# Side-chain changes in a minibinder against a DUF4920 protein

The target is a DUF4920 domain-containing protein from Bacteriovoracales, possibly a single domain of it.

Target sequence: MKNEVTKKPFYGKEIKKTKAIALDKIIKNHSAYNNKDVVMEANVEKVCAKKGCWMTLQGSDKTFRVKFHDYSYFVPMSLIGKKVWVEGKVIRKTLSIKDTKHYLEDAGASKKEIAAVTKPSFEYRIVAKGVKVVN

Starting minibinder: NEPDLSPAAFERRARRIAERAARKSPSEIAQDLLDLIFDGGLGRLLERVRRAGPNGDRERSRFLREVVRDLPAGYQRTALAKMERVFRRLMAQ

A model of the two together, with the target as the first chain:
Amino acid sequence: MKNEVTKKPFYGKEIKKTKAIALDKIIKNHSAYNNKDVVMEANVEKVCAKKGCWMTLQGSDKTFRVKFHDYSYFVPMSLIGKKVWVEGKVIRKTLSIKDTKHYLEDAGASKKEIAAVTKPSFEYRIVAKGVKVVN
Amino acid sequence: NEPDLSPAAFERRARRIAERAARKSPSEIAQDLLDLIFDGGLGRLLERVRRAGPNGDRERSRFLREVVRDLPAGYQRTALAKMERVFRRLMAQ
């Protein structure tokens, strides 16, 4: 006899919605989702080792940074590799060549790396009100 | 794990956030500054608090006042109140 399934862990505000959008669909349809509140589904790639104060979600060729609304909650390292739902506002910013170079300078990139920037880049993030484990 | 930004890079990022204050609410600016600290200033904050020993709360407040100093005064009060609440919770754990 199987044990009864317990309630999956959640962090922040409990997600009441019953549907989620795959992360890659949001990336592919970025103009439709920019500045929109969504529930997205993805696997957790990284969690901040210090206090669990941010995490990243794994896309097919892009990552997605999760920032926590008001930092009212944090997440444990044990989320790495798990499938989650994240509810919050999705933001995709286009970074100009100038801003991308400034980002690289701040990160300590070489002059060669900075000079190689010839195209705008994108920053993906969600300011998350809640996170739920679903796998 | 990501390392802290240099003090100069951190200050540049904080100034860029302050320049956007006219286009964002105080709550949104506070979120941006919290994001900055957690992305690239947390290690320095925690070390300053540790070094201060019994004066850790005062040193935290000094650090946070430095972070908000380029904001308009009304923004400073609102952002500082939220940020103090966040770090008070964090350090109580």
């Amino acid at each position: 006899m199987k044990n009864e399934v317990t309630k999956k862990p959640f962090y922040g505000k409990e997600i009441k919605k019953t549907k989620a959008i795959a992360l890659d669909k949001i990336i592919k349809n970025h103009s439709a989702y920019n500045n929109k509140d969504v529930v997205m589904e993805a696997n957790v790639e990284k969690v901040c080792a210090k206090k669990g104060c941010w995490m990243t979600l794994q896309g097919s060729d892009k990552t997605f940074r999760v920032k926590f609304h008001d930092y009212s909650y944090f997440v444990p390292m044990s989320l790495i590799g798990k499938k989650v739902w994240v509810e919050g506002k999705v933001i995709r910013k286009t970074l100009s060549i100038k801003d991308t170079k400034h980002y690289l300078e701040d990160a300590g990139a070489s002059k060669k790396e900075i000079a190689a920037v010839t195209k705008p880049s994108f920053e993906y993030r969600i300011v998350a009100k809640g996170v739920k484990v679903v796998n | 794990n990501e390392p802290d930004l240099s003090p100069a890079a951190f200050e540049r990022r904080a100034r860029r956030i302050a320049e956007r204050a006219a286009r964002k609410s105080p709550s949104e600016i506070a979120q941006d500054l919290l994001d900055l600290i957690f992305d690239g200033g947390l290690g320095r904050l925690l070390e300053r608090v540790r070094r201060a020993g019994p004066n850790g709360d005062r040193e935290r407040s000094r650090f946070l006042r430095e972070v908000v100093r380029d904001l308009p005064a009304g923004y400073q009060r609102t952002a500082l109140a939220k940020m103090e609440r966040v770090f008070r919770r964090l350090m109580a754990q």

All structures and binding outcomes described here come from computation, not from measurement.

## 1. Asp35Leu

Binder Asp35, in helix 2, lies against target Lys67 and Tyr71 and hydrogen-bonds to the tyrosine. With leucine, predicted binding is greatly reduced, and the starting design remains the reference. The variant cannot be placed reliably on the target, so its contacts are unknown. Leucine can neither accept the hydrogen bond nor complement the lysine's charge, which may explain the loss.

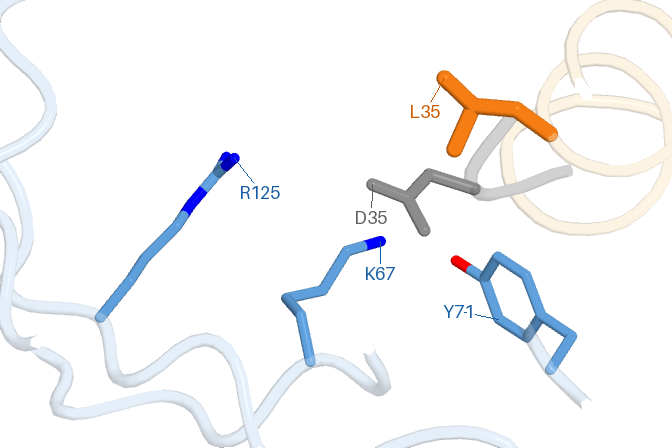
Asp35Leu near target Lys67, Tyr71 and Arg125, with the old side chain gray, the new one orange and target residues blue. Only one of the repeated predictions is pictured each time, with dashes for its possible hydrogen bonds; the discussion ignores those that don't recur across predictions.

## 2. Gln93Trp

The binder's C-terminal Gln93 makes no lasting contact with the target. Tryptophan ranks higher, and this variant becomes the reference. Trp93 rests on target Lys51, Phe74 and Val75 and hydrogen-bonds to the Lys51 backbone. Binder Arg89 also reaches target Ser72, while two salt bridges elsewhere disappear. The indole probably helps by covering a largely nonpolar patch while also offering a hydrogen-bond donor.

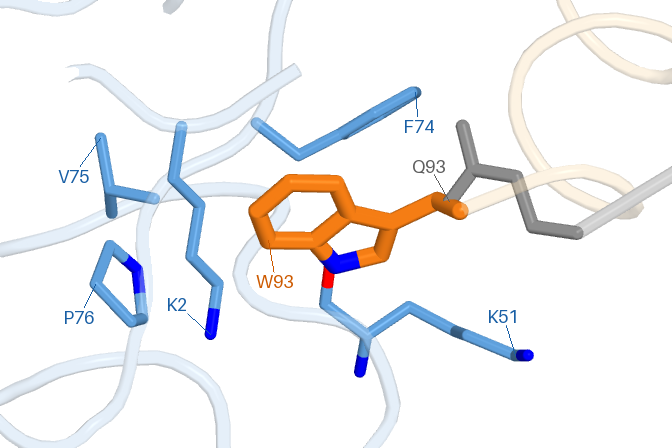
Gln93Trp with target Lys51, Phe74, Val75 and Pro76.

## 3. Asp4Glu

Asp4, in the binder's N-terminal loop, only grazes target Lys50 in the reference. Predicted binding is essentially unchanged with glutamate, which is not kept. The longer acid is just as peripheral, and lost contacts at binder Asn1 and Glu2 carry no evident cost.

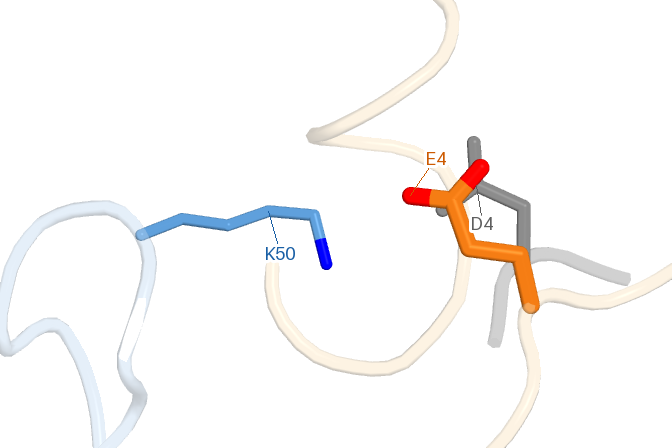
Asp4Glu beside target Lys50.

## 4. Leu42Ser

Leu42, in binder helix 3, sits against target Lys50 and Lys51. The predicted effect of serine is negative, so leucine stays. Ser42 loses touch with the target, and binder Glu2, Arg16 and Arg20 each lose a contact. Lysines have long hydrocarbon stems, which serine is probably too small and polar to cover.

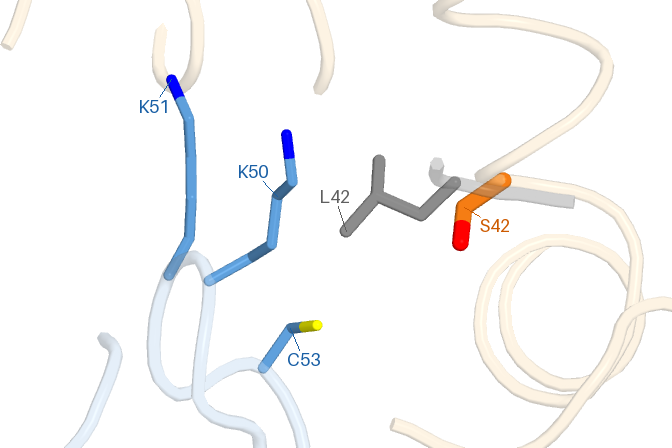
Leu42Ser with target Lys50, Lys51 and Cys53.

## 5. Trp93Tyr

Binder Trp93 spans target Lys51, Phe74 and Val75 and bonds to the Lys51 backbone. Tyrosine is inferior by the score and is dropped. It retains only the Phe74 contact, and binder Val86 leaves target Tyr71, although a distant salt bridge returns. Aromatic character alone appears insufficient without the breadth and donor geometry of the indole.

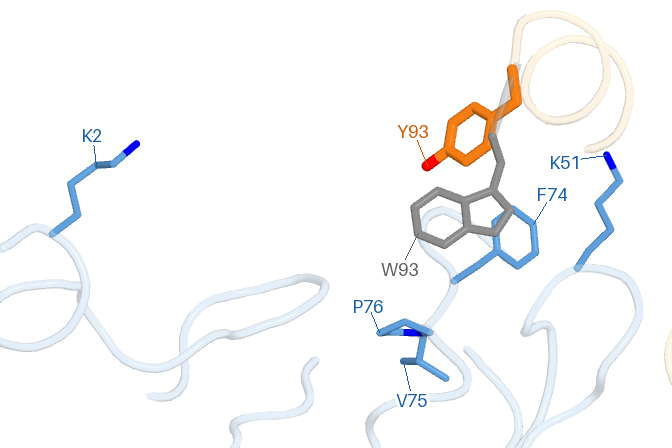
Trp93Tyr with target Lys51, Phe74, Val75 and Pro76.

## 6. Leu42Phe

Phenylalanine replaces the binder leucine that covers target Lys50 and Lys51. Computed binding holds level, and the reference stands. Phe42 touches both lysines and adds target Cys53, but binder Trp93 loses its hydrogen bond and contacts along helix 1 shift. Taken with the serine variant, this suggests that the site needs nonpolar bulk, of which leucine supplies enough.

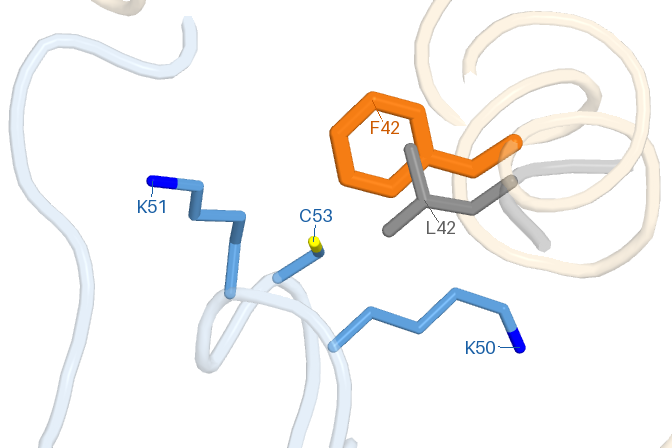
Leu42Phe with target Lys50, Lys51 and Cys53.

## 7. Gln31Met

Gln31, in binder helix 2, hydrogen-bonds to the backbone of target Asp70. Computed binding goes up with methionine, which joins Trp93 in the new reference. Met31 lies against target Asp70 and Tyr71, while binder Asp35 loses its packing against target Lys67. Nonpolar contact beside the tyrosine ring is plausibly worth more than a hydrogen bond that competes with water.

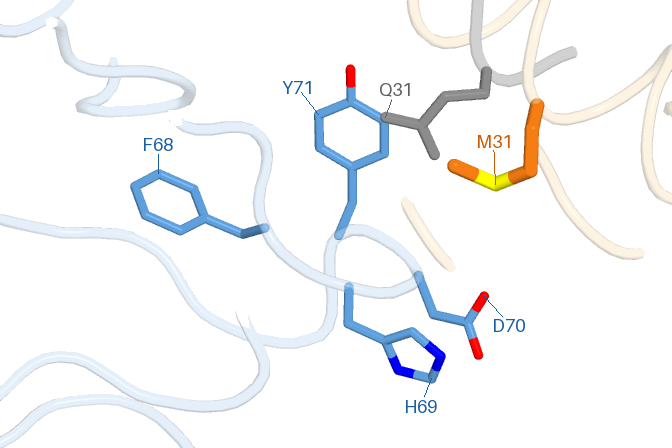
Gln31Met with target Phe68, His69, Asp70 and Tyr71.

## 8. Gly40Gln

Gly40 lies in the binder loop after helix 2 and has no persistent target partner. The glutamine variant ranks alongside the reference and is not retained. The added side chain finds no partner either, and binder Glu2 loses its contacts with target Lys50 and Trp54 without apparent penalty.

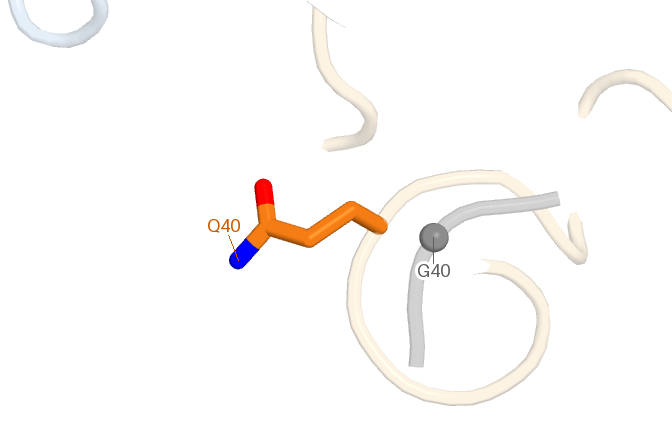
Gly40Gln, with no target residue near enough to show.

## 9. Phe38Met

Binder Phe38, in helix 2, contacts target Cys53, Tyr71 and Phe74. Methionine is superior by the score and is carried forward with Met31 and Trp93. Met38 keeps Cys53 and Tyr71 but gives up Phe74, so the contacts do not explain the gain. A flexible chain may simply fit this space more comfortably than a rigid ring.

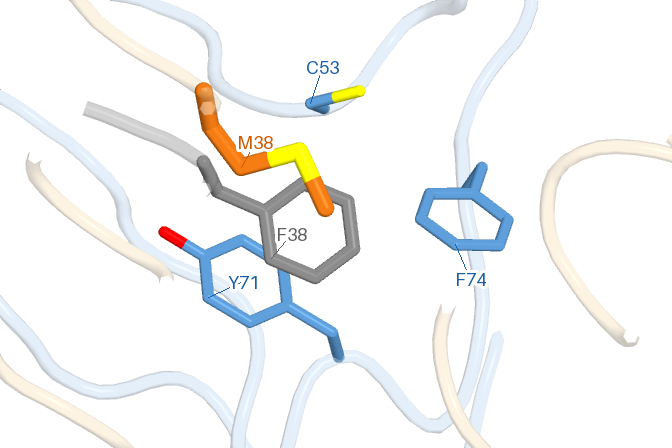
Phe38Met with target Cys53, Tyr71 and Phe74.

## 10. Arg50Glu

Binder Arg50, in helix 3, does not engage the target. Reversing its charge has a neutral predicted effect, and arginine stays. Glu50 is equally uninvolved, which probably explains why charge matters so little here.

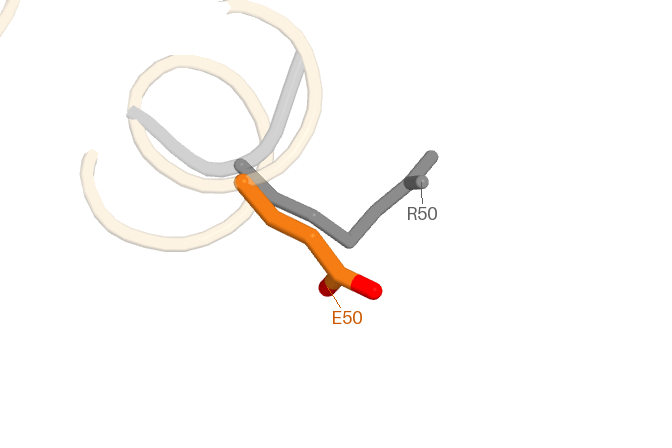
Arg50Glu, with no target residue within drawing range.

## 11. Lys82Ile

Lys82, in binder helix 5, forms a salt bridge with target Asp70. With isoleucine, predicted binding is about the same, and the mutation is set aside. Ile82 makes no stable target contact, and binder Met31 slips off target Tyr71. The bridge seems to contribute little, as is common for ion pairs exposed to water.

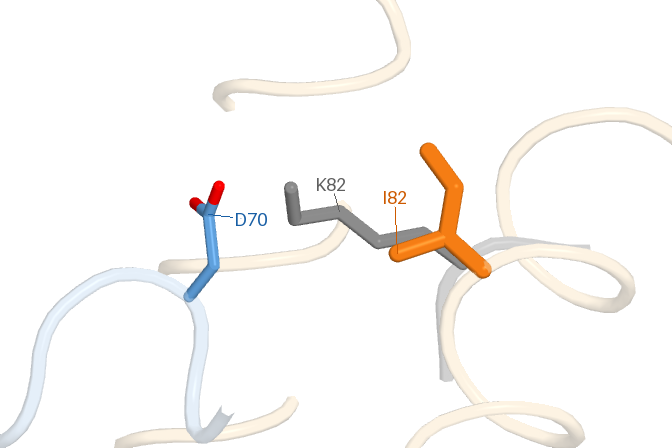
Lys82Ile near target Asp70.

## 12. Lys82Glu

Here the binder lysine that pairs with target Asp70 becomes an acid. The ranking hardly moves, so the reference keeps Lys82. Glu82 does not settle against the target and may avoid repulsion by turning toward solvent. Both mutations indicate that this bridge is dispensable.

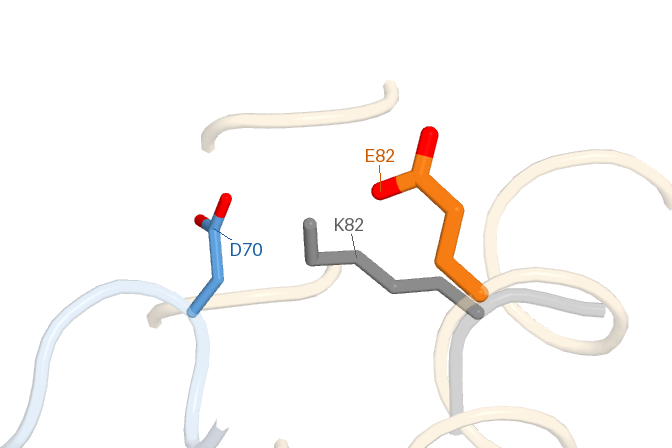
Lys82Glu near target Asp70.

## 13. Glu2Gln

Glu2, in the binder's N-terminal loop, touches target Trp54, forms a salt bridge with Arg65 and hydrogen-bonds through its backbone to Lys50. Glutamine leaves computed binding much as it was and is not adopted. It preserves all three contacts, with a neutral hydrogen bond to Arg65 replacing the bridge. The charge therefore appears unnecessary.

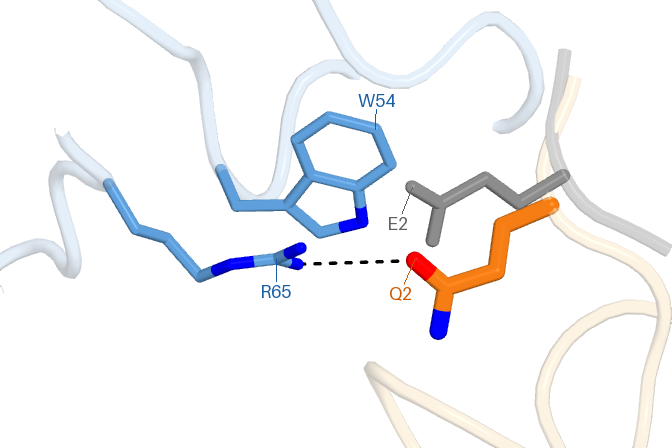
Glu2Gln with target Trp54 and Arg65.

## 14. Trp93Glu

In the present reference, binder Trp93 covers target Lys51, Phe74, Val75 and Pro76 and makes backbone hydrogen bonds with Lys51. Computed binding goes down with glutamate, so tryptophan remains. Glu93 merely brushes Lys51. An opposite charge near that lysine seems a poor substitute for broad nonpolar coverage.

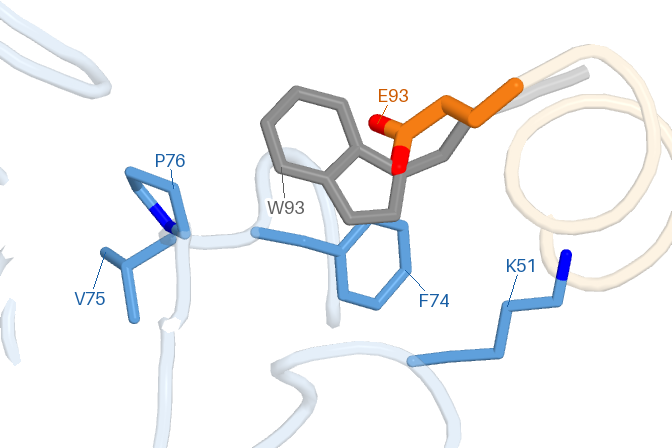
Trp93Glu with target Lys51, Phe74, Val75 and Pro76.

## 15. Leu34Glu

Leu34, in binder helix 2, rests on target Tyr71. The glutamate variant ranks lower and is discarded. Glu34 still touches the tyrosine, but binder Met31 and Lys82 both lose contact with target Asp70. A charge is probably costly in this nonpolar cluster, and it may also repel the nearby aspartate.

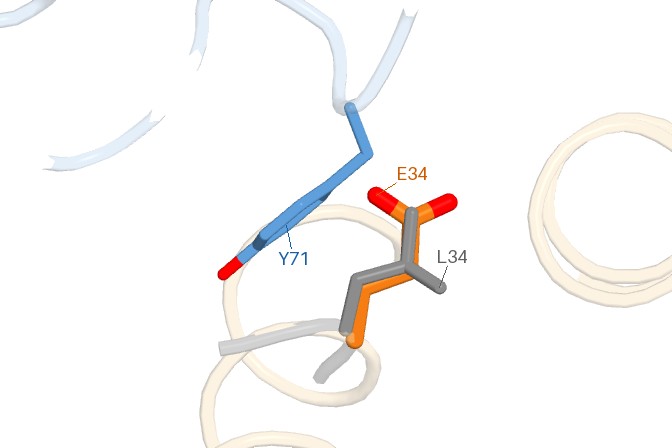
Leu34Glu against target Tyr71.

## 16. Arg13His

Arg13, in binder helix 1, lies against Tyr103 and Asp106 of a target helix and forms a salt bridge with the aspartate. Predicted binding is effectively unchanged with histidine, and arginine is retained. His13 keeps the Tyr103 contact, while both it and binder Arg16 lack their former bridges to Asp106. Those ion pairs appear to add little.

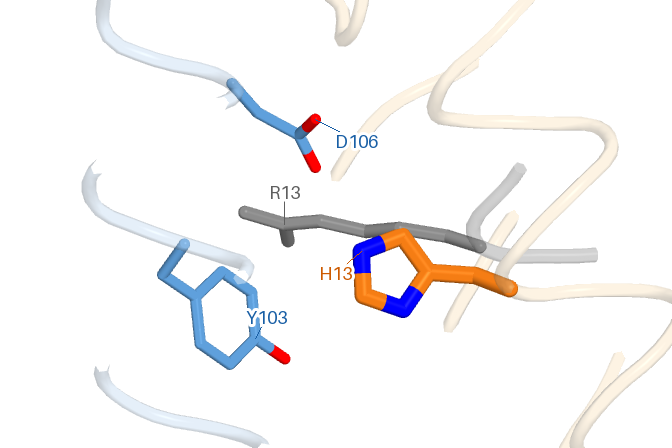
Arg13His with target Tyr103 and Asp106.

## 17. Arg13Pro

The same binder arginine, in contact with target Tyr103 and Asp106, becomes proline. The predicted effect is negative, and the reference stays. Pro13 holds neither partner, and binder Glu2 loses its backbone bond to target Lys50. Since histidine is tolerated, the likely causes are the missing tyrosine contact and distortion of helix 1 by proline, which lacks a backbone NH.

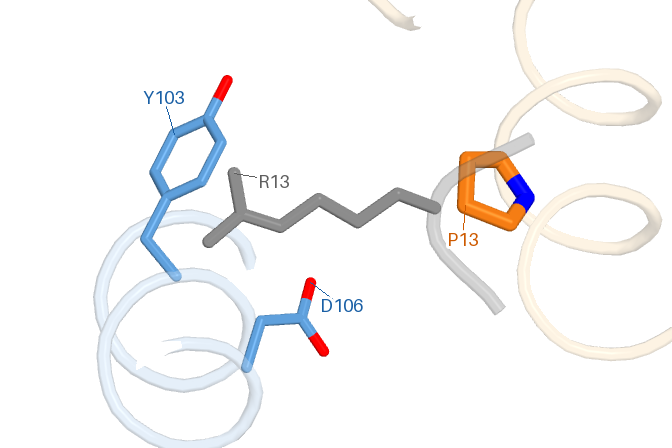
Arg13Pro with target Tyr103 and Asp106.

## 18. Arg89Met

Arg89, in binder helix 5, hydrogen-bonds to the backbone of target Tyr71 and lies across Ser72 and Phe74. With methionine, predicted binding is reduced, so arginine is kept. Met89 touches only Ser72. The guanidinium group probably matters because it can both donate a hydrogen bond and lie against an aromatic ring.

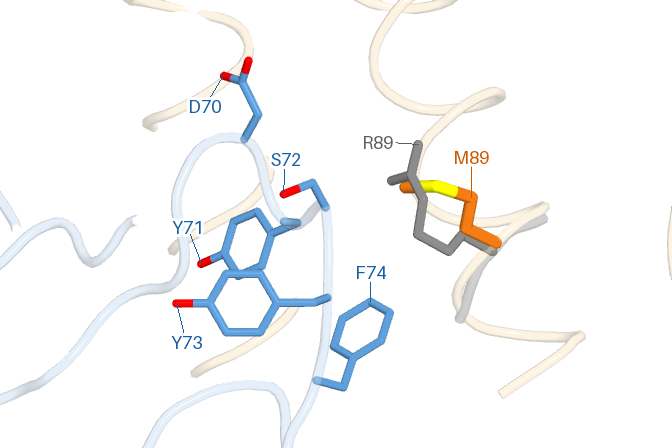
Arg89Met with target Tyr71, Ser72, Phe74 and their neighbors.

## The resulting design

The best design combines Gln31Met, Phe38Met and Gln93Trp. It ranks far higher than the start, and its interface is predicted with confidence.

Final sequence: NEPDLSPAAFERRARRIAERAARKSPSEIAMDLLDLIMDGGLGRLLERVRRAGPNGDRERSRFLREVVRDLPAGYQRTALAKMERVFRRLMAW

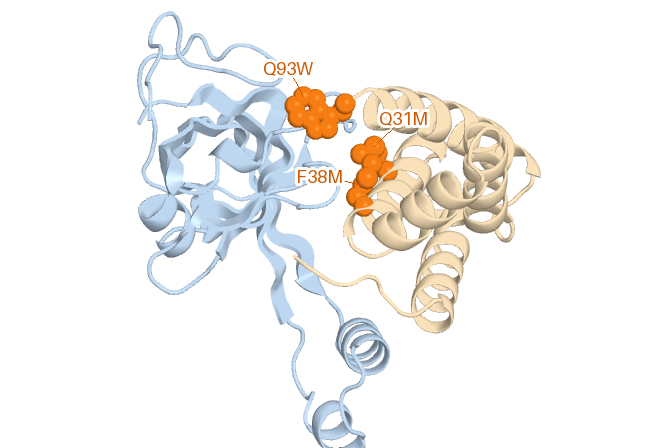
The final complex, with the target pale blue, the binder pale orange and side chains that differ from the start as orange spheres.

## What this target wants from a binder

The predictions favor nonpolar coverage of the target loops bearing Lys50, Lys51, Cys53 and Tyr71 through Pro76. On the binder, this means methionine at 31 and 38 and leucine at 34, all around target Tyr71. It also means leucine or phenylalanine at 42 against the lysine stems, and tryptophan at 93 across Lys51 and Phe74 to Pro76.

Two polar binder residues are favored within this surface. Asp35, whose replacement causes the largest predicted loss, bonds to target Tyr71 and, in the final model, pairs with Lys67 and Arg125. Arg89 bonds to the Tyr71 backbone. Position 13 appears to need a helix-compatible residue that reaches target Tyr103, with or without a charge.

The salt bridges made by binder residues 2, 13 and 82 are individually dispensable in these models, and the mutations tried at 4, 40 and 50 make little difference. The predictions argue against leucine at 35, an acid at 34, a small polar residue at 42, proline at 13, methionine at 89, and tyrosine or glutamate in place of Trp93.